Nanobody variants against the EexN family lipoprotein of Salmonella enterica

Target, the EexN family lipoprotein: MQYVKILLISLAGFFITACEEKVNDIDWYRNNYGQAKAVVDKCRNGKMSGQNCFNARQGIREYEAGKFLEQLDGK

Starting nanobody, numbered sequentially along the chain: QLQLVESGGGLVQAGGSLRLSCTASGSFESAGWFRQGPGKEREFVAYISGSGSLTYYADSVKGRFTISRDNAKNTLYLQMNSLKSEDTAVYYCAALVTIRDGIPGVWGKGTRVTVSS

Modelled complex:
């Protein structure tokens, strides 16, 4: 089936760039608080989705908890 | 100037429950509870984020204590269940008004909890 093969080739060449988005881990977002907030804003507005949204939210939470203990517990 | 006032401390039998409250004079961000037992250094008990979406507990209280907040009332809570004599301490609430560096946190004066055997 020639048109089936052509369809698969077209889909394979469609937009490979969409599946190559870099995913930063939770530790990266915890150490890059400003960027993590920007990512969460995009996720909330529907401009971003996926693993980066989860990782950025978690990184923010860990950063803020660490600041609390640093300022109040002194450790 | 944010002020924090703890209440709800008292004498309770081992195995009992007690709920502490911390009422603030205004809104606050991250907050938590600390305690200082007889002859001990002050230690962390529980943390809650500004929204309430994240909590952390010291290992010694996990499963027995629950931190919560009511932002409409500027109030922080600590529900203490299954109390042990080791939980005897002065309990302090503490809060950050903001997450920005250089802004010191605020402490309450503390409320005494005594757990009798």
């Amino acid at each position: 089936m020639q048109y089936v093969k052509i369809l698969l080739i077209s889909l394979a060449g469609f937009f490979i760039t969409a599946c190559e988005e870099k995913v930063n881990d939770i530790d990266w977002y915890r150490n890059n608080y400003g960027q993590a907030k920007a990512v969460v804003d995009k996720c909330r507005n529907g401009k971003m989705s996926g693993q980066n949204c989860f990782n950025a939210r978690q990184g923010i939470r860990e950063y803020e908890a660490g600041k609390f203990l640093e300022q109040l517990d002194g450790k | 100037q944010l002020q924090l006032v703890e209440s709800g401390g008292g004498l309770v039998q081992a195995g009992g429950s007690l709920r502490l409250s911390c009422t603030a004079s205004g809104s606050f961000e991250s907050a938590g509870w600390f305690r200082q037992g007889p002859g001990k250094e002050r230690e962390f008990v529980a943390y809650i984020s500004g929204s309430g979406s994240l909590t952390y507990y010291a290992d010694s209280v996990k499963g027995r204590f629950t931190i919560s907040r009511d932002n409409a009332k500027n109030t922080l809570y600590l529900q203490m269940n299954s109390l042990k004599s080791e939980d005897t301490a002065v309990y302090y609430c503490a809060a950050l008004v903001t997450i920005r560096d250089g802004i010191p946190g605020v402490w309450g004066k503390g409320t005494r909890v005594t757990v009798s055997s």

All structures and outcomes here are computed predictions, plausible but untested by experiment.

Mutant 1. Ala31Gly and Gly32Asp alter the end of the binder's CDR1 loop, where both original residues graze target Phe68. The pair is predicted to be damaging, so the starting sequence remains the working design. No reliable binding arrangement emerges. A charged aspartate may sit poorly beside the aromatic ring, or losing the alanine's methyl group may loosen the loop.

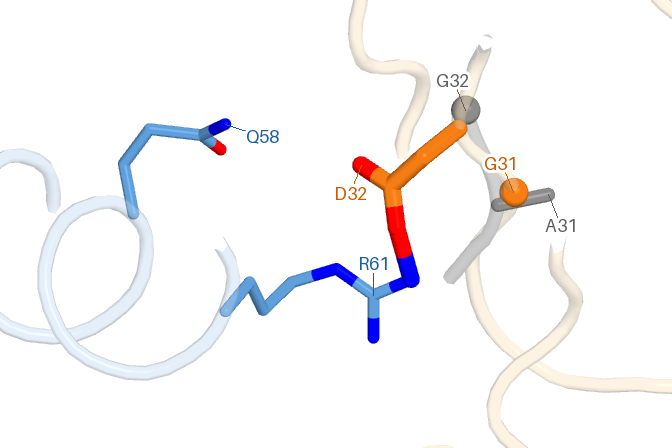
Ala31Gly and Gly32Asp near target Gln58 and Arg61, with the old binder overlaid on the new pose, old side chains gray, new ones orange and target residues blue. These views use one predicted model apiece and draw its polar contacts as dashes; the description keeps to bonds found in a majority of the models.

Mutant 2. Tyr47Phe and Leu54Tyr, in and around CDR2, accompany Arg100Tyr in CDR3. Binder Tyr47 rests against target Ala65 and Phe68, Leu54 meets target Arg61, and Arg100 brushes target Gln71. The combination is predicted to be strongly advantageous and becomes the working design. The binder shifts: Phe47 also reaches target Glu64, Tyr54 lies on target Ile60, and the Tyr100 backbone hydrogen-bonds to target Gln71. Elsewhere, binder Tyr56 gains target Arg61 and Glu62, and binder Pro104 gains target Gly74, while binder Phe34 and Phe44 release target Asp73 and Leu69, respectively. A better fit along the target helix probably explains the gain, though no single swap can be credited.

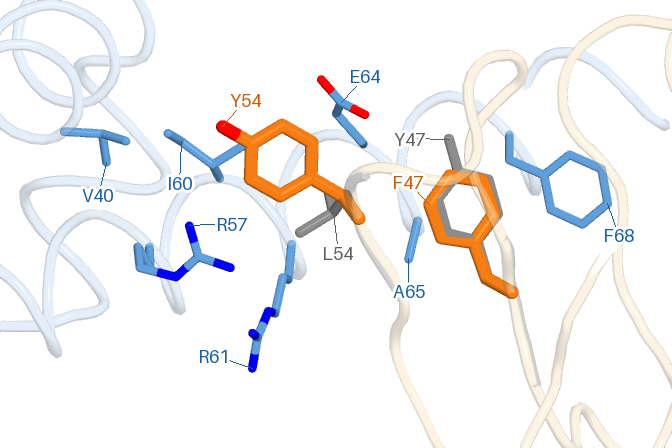
Leu54Tyr and Tyr47Phe with target Ile60, Arg61, Glu64, Ala65 and Phe68, the old binder overlaid on the new pose.

Mutant 3. Leu96Ala and Tyr100Gly shrink two CDR3 residues. The leucine nestles among target Phe68, Gln71 and Leu72, and the tyrosine's backbone bonds to Gln71. This trimming is predicted to be damaging and is not kept. Gly100 preserves the hydrogen bond, but Ala96 only skims Phe68 and Gln71. Binder Ile99 gains target Glu64, Lys67 and Phe68, yet binder Tyr56 loses target Glu62, and binder Gly105 loses its backbone hydrogen bond with target Leu72. Alanine may be too short to fill its site, although added flexibility from glycine could contribute.

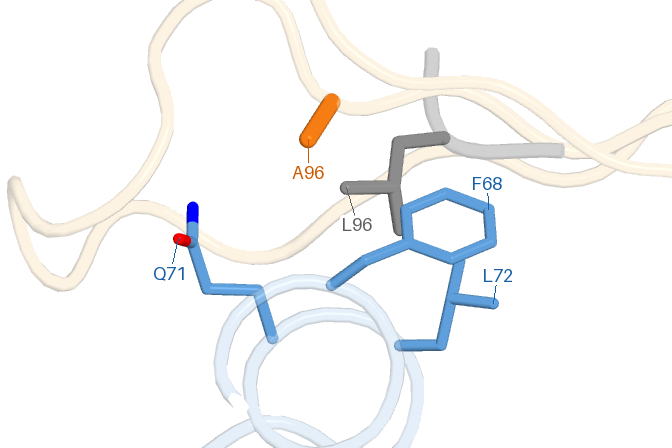
Leu96Ala with target Phe68, Gln71 and Leu72.

Mutant 4. Ser30Tyr replaces a CDR1 serine lying against target Phe68, and Tyr54Arg replaces the ring that covers target Ile60. Together they are predicted to be severely damaging, and the working design stands. The binder cannot be placed with confidence, so contacts offer no explanation. Tyrosine may be too large for the space beside Phe68, but the swaps are not separated here.

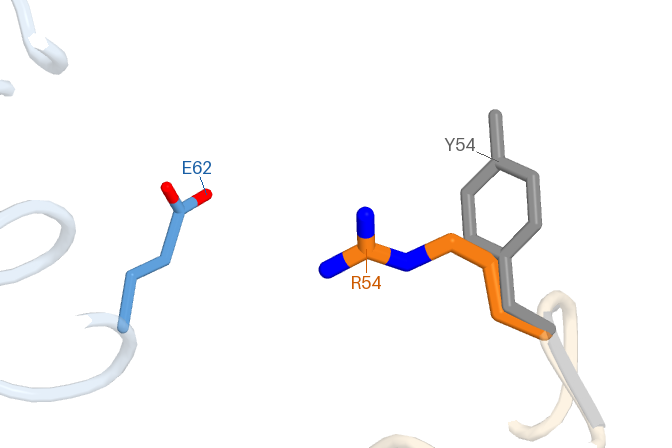
Tyr54Arg with target Glu62, the old binder superimposed on the new pose.

Mutant 5. Ala31Ile enlarges a residue at the edge of target Phe68, while Gly105Ser changes the CDR3 glycine whose backbone hydrogen-bonds to that of target Leu72. Predicted to be highly damaging, the mutant is set aside. Its binding mode is uncertain. Either site may lack room for more atoms, and glycine may permit a backbone shape that other residues resist.

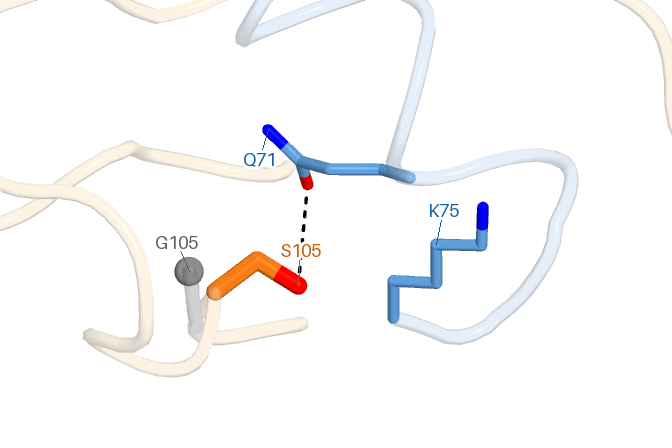
Gly105Ser with target Gln71 and Lys75, the old binder overlaid on the new pose.

Mutant 6. Phe47Leu removes the ring spanning target Glu64, Ala65 and Phe68, and Leu96Trp enlarges the side chain among target Phe68, Gln71 and Leu72. The result is predicted to be very damaging, and neither swap is retained. No dependable complex is obtained. Plausibly, leucine leaves a gap at one site, tryptophan crowds the other, or both.

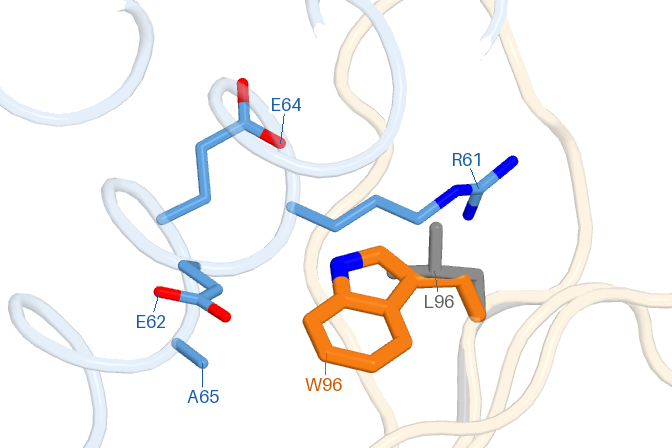
Leu96Trp with target Arg61, Glu62, Glu64 and Ala65, the old binder overlaid on the new pose.

Mutant 7. Phe47Tyr restores a hydroxyl to the ring over target Glu64, Ala65 and Phe68, and Tyr54Val shortens the residue on target Ile60. These swaps are predicted to be advantageous, and both enter the working design. Tyr47 keeps the ring's packing and adds a hydrogen bond to Glu64, while Val54 settles against target Arg61 and Glu64. The benefit may come from giving the carboxylate a polar partner, from the compact valine's fit, or from both.

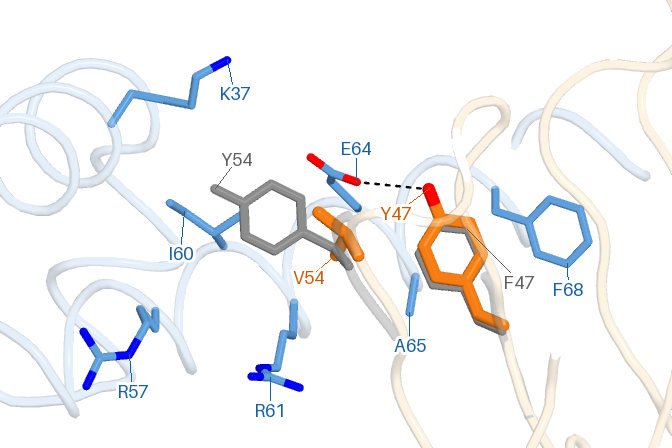
Tyr54Val and Phe47Tyr with target Ile60, Arg61, Glu64, Ala65 and Phe68.

Mutant 8. Val54Arg changes the residue against target Arg61 and Glu64, and Tyr100Gln changes one that now only grazes target Gln71. The pair is predicted to be tolerated, with no clear gain, so the working design is unchanged. Arg54 lies along target Ile60 and Glu64, forming a salt bridge with the latter, and the backbones of binder Gln100 and Ile103 hydrogen-bond to Gln71. The cost of desolvating and ordering flexible polar groups may offset these bonds. Arginine's acceptance here casts suspicion on Ser30Tyr in mutant 4, although the backgrounds differ.

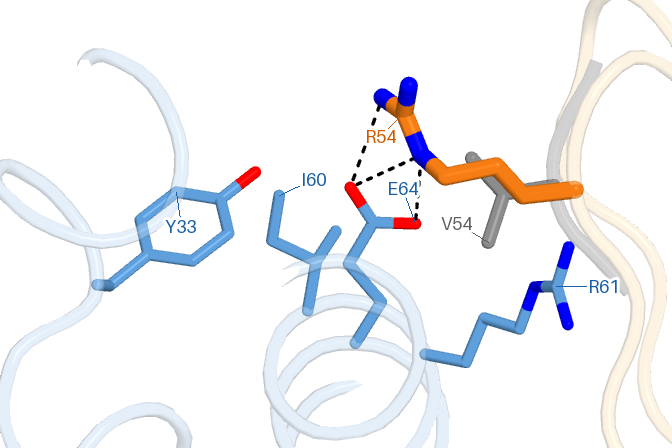
Val54Arg with target Tyr33, Ile60, Arg61 and Glu64.

Mutant 9. Ala31Arg puts a long, charged residue where alanine brushes target Phe68, and Leu96Tyr puts a ring where leucine meets target Phe68, Gln71 and Leu72. This mutant is predicted to be severely damaging and is dropped. With no trustworthy placement to inspect, crowding at either position is only an inference, though it agrees with mutants 5 and 6.

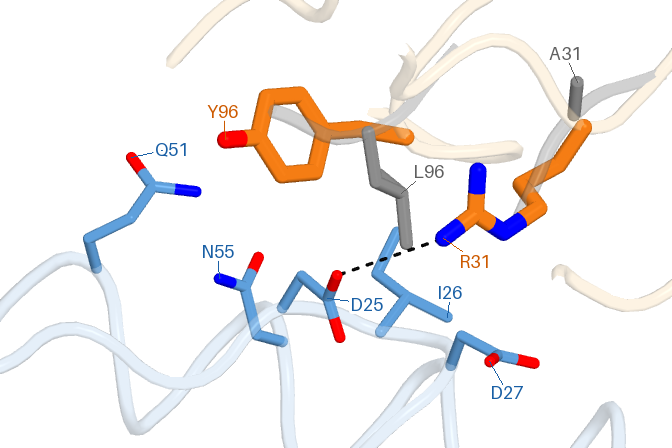
Leu96Tyr and Ala31Arg with target Asp25, Ile26, Asp27, Gln51 and Asn55, the old binder overlaid on the new pose.

Mutant 10. Tyr100Arg and Pro104Tyr both fall in CDR3, where the tyrosine lightly touches target Gln71 and the proline sits against target Gly74, just past the helix. The swaps are predicted to be strongly damaging and are not carried forward. The complex is poorly defined. Since the starting design docks with Arg100, losing the proline's rigidity and compact shape seems the likelier cause.

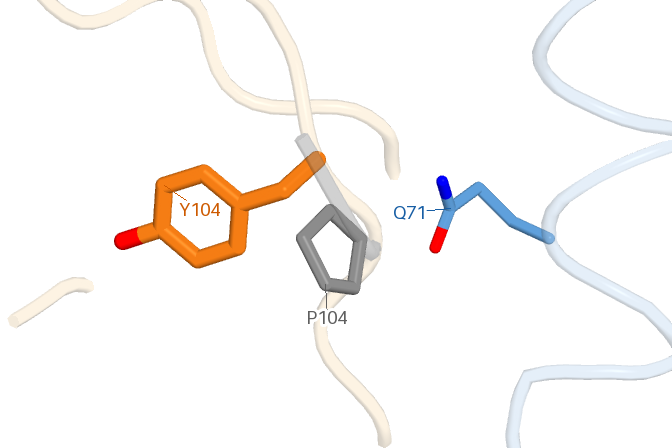
Pro104Tyr with target Gln71, the old binder superimposed on the new pose.

Mutant 11. Tyr56Lys, just after CDR2, replaces a ring lying across target Arg61, Glu62 and Ala65. Leu96Phe alters the contact with target Phe68, Gln71 and Leu72. The working design stays, as this pairing is predicted to be highly damaging. No convincing arrangement results. Lysine may be a poor substitute for a flat ring near positively charged Arg61, and an aromatic residue may again be too wide at binder position 96.

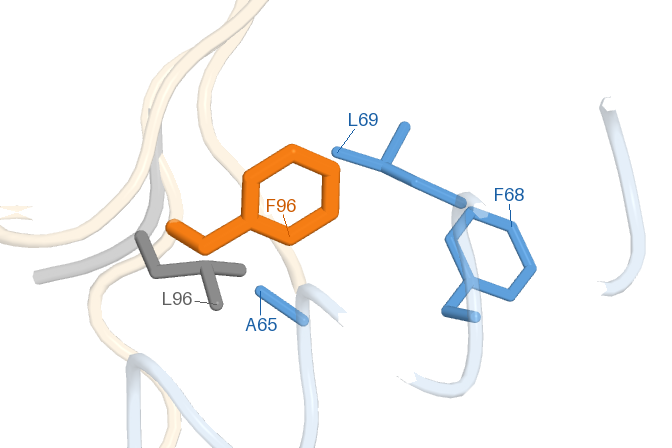
Leu96Phe with target Ala65, Phe68 and Leu69, the old binder overlaid on the new pose.

Mutant 12. Ala31Phe and Ile103Asp change residues with only glancing contacts, the alanine to target Phe68 and the CDR3 isoleucine to target Gln71 and Gly74. They are predicted to be very damaging and are discarded. The binder finds no well-defined position, and such light contacts do not explain the loss. These residues may instead help to shape the binder's own loops.

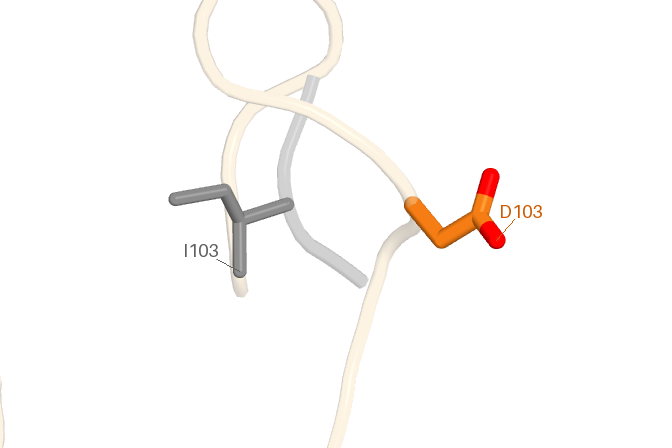
Ile103Asp, the old binder overlaid on the new pose, with no target residue near enough to draw.

Mutant 13. Tyr100Arg, at the fringe of target Gln71, is now paired with Gly105Ala, at the backbone link to target Leu72. The outcome is predicted to be severely damaging, leaving the working design in place. The new contacts cannot be assigned reliably. Taken with mutant 5, this suggests that even a methyl group is unwelcome at binder position 105, although arginine may share the blame.

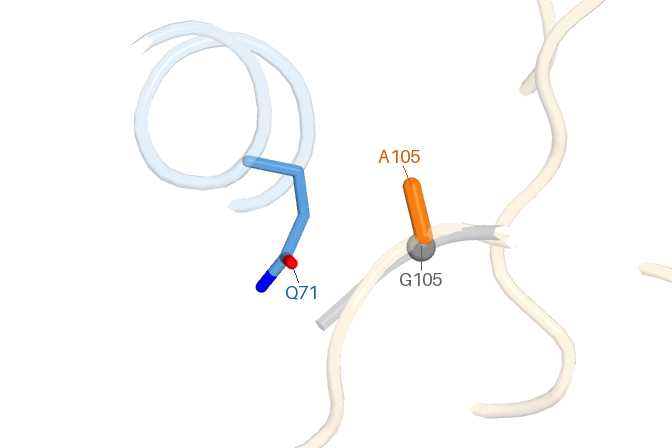
Gly105Ala with target Gln71, the old binder overlaid on the new pose.

Mutant 14. Asp101Pro replaces a CDR3 aspartate that forms a salt bridge with target Lys67 in the starting design but now just skims target Lys67, Gln71 and Lys75. Gly105Leu replaces the glycine bonded to target Leu72. Together the swaps are predicted to be strongly damaging, and neither is adopted. No credible docking remains. Both restrict the backbone, which may keep CDR3 from fitting around the end of the helix.

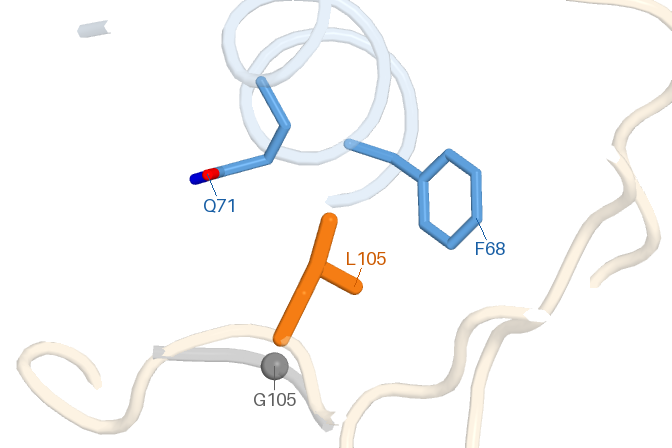
Gly105Leu with target Phe68 and Gln71, the old binder superimposed on the new pose.

Mutant 15. Ser30Asn modestly enlarges the residue on target Phe68, and Leu96Lys introduces a charge where leucine contacts target Phe68, Gln71 and Leu72. The mutant is predicted to be advantageous and takes over as the working design. Asn30 stays on Phe68, while Lys96 keeps Gln71 and Leu72 but no longer presses against Phe68. These contacts do not account for the gain. Lysine's slender hydrocarbon stem may preserve packing while its charged tip reaches water, but either swap could be responsible.

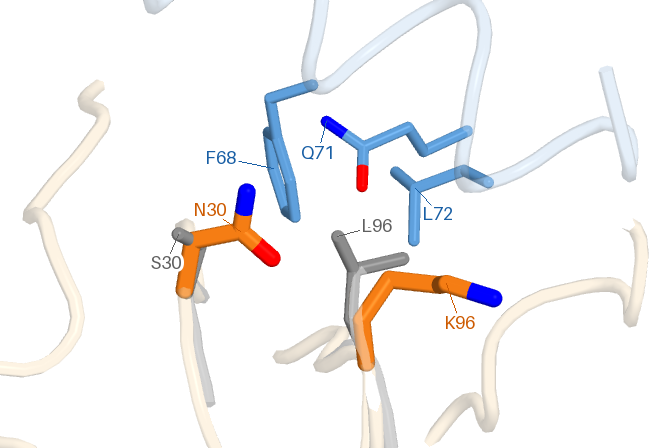
Leu96Lys and Ser30Asn with target Phe68, Gln71 and Leu72.

Mutant 16. Ala95Arg, Tyr100Pro and Gly105Glu all alter CDR3. The alanine grazes target Leu72, the tyrosine now both leans on target Gln71 and bonds to it through the backbone, and the glycine pairs with the Leu72 backbone. The trio is predicted to be highly damaging and is not kept. Its binding geometry is unresolved. Proline constrains the loop and lacks an amide hydrogen, while the large charged residues may not fit near Leu72.

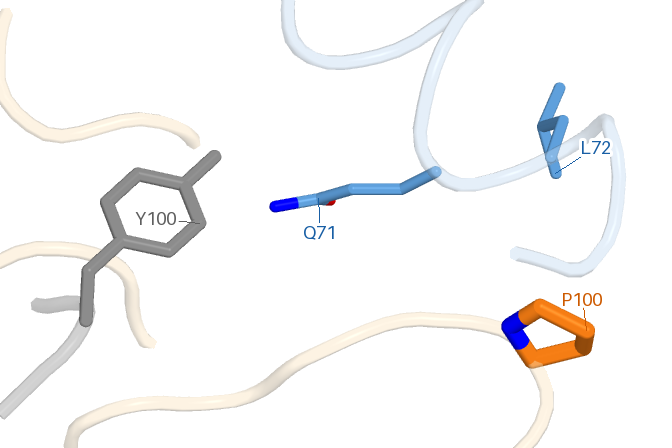
Tyr100Pro with target Gln71 and Leu72, the old binder overlaid on the new pose.

The best design overall is mutant 15: QLQLVESGGGLVQAGGSLRLSCTASGSFENAGWFRQGPGKEREFVAYISGSGSVTYYADSVKGRFTISRDNAKNTLYLQMNSLKSEDTAVYYCAAKVTIYDGIPGVWGKGTRVTVSS

It differs from the start by Ser30Asn, Leu54Val, Leu96Lys and Arg100Tyr. It ranks far above the starting design, although its interface is predicted with only moderate confidence.

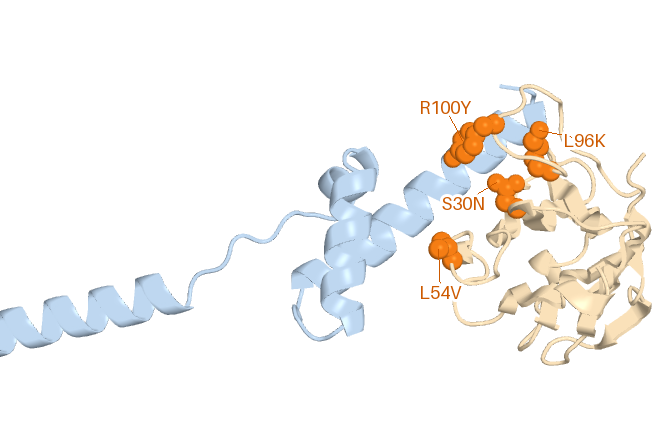
The final complex, with the target pale blue, the binder pale orange and side chains that differ from the start as orange spheres.

The predictions favor a binder that covers the target's helical face from Ile60 to Leu72. At one end, they favor aromatic rings at binder positions 47 and 56, with Tyr47 hydrogen-bonding to target Glu64 and Tyr56 spanning target Arg61, Glu62 and Ala65. Binder position 54 is more permissive, accepting compact valine or, in one setting, arginine. Farther along, binder Phe34, Ala94 and Trp107 supply nonpolar surface for the patch formed by target Phe68, Leu69 and Leu72. A small polar residue suits binder position 30, and a sizeable nonaromatic one, lysine or leucine, suits position 96. At the helix end, the backbones of binder Tyr100 and Gly105 bond to target Gln71 and Leu72, respectively, while binder Ile99 rests on Gln71 and binder Pro104 on target Gly74.

The predictions disfavor aromatic residues or alanine at binder position 96, bulk at positions 30 and 31, loss of the rings at 47 and 56, and replacement of Pro104 or Gly105. Because every mutant combines swaps, these cautions are firmest where the pattern recurs, at positions 31, 96 and 105.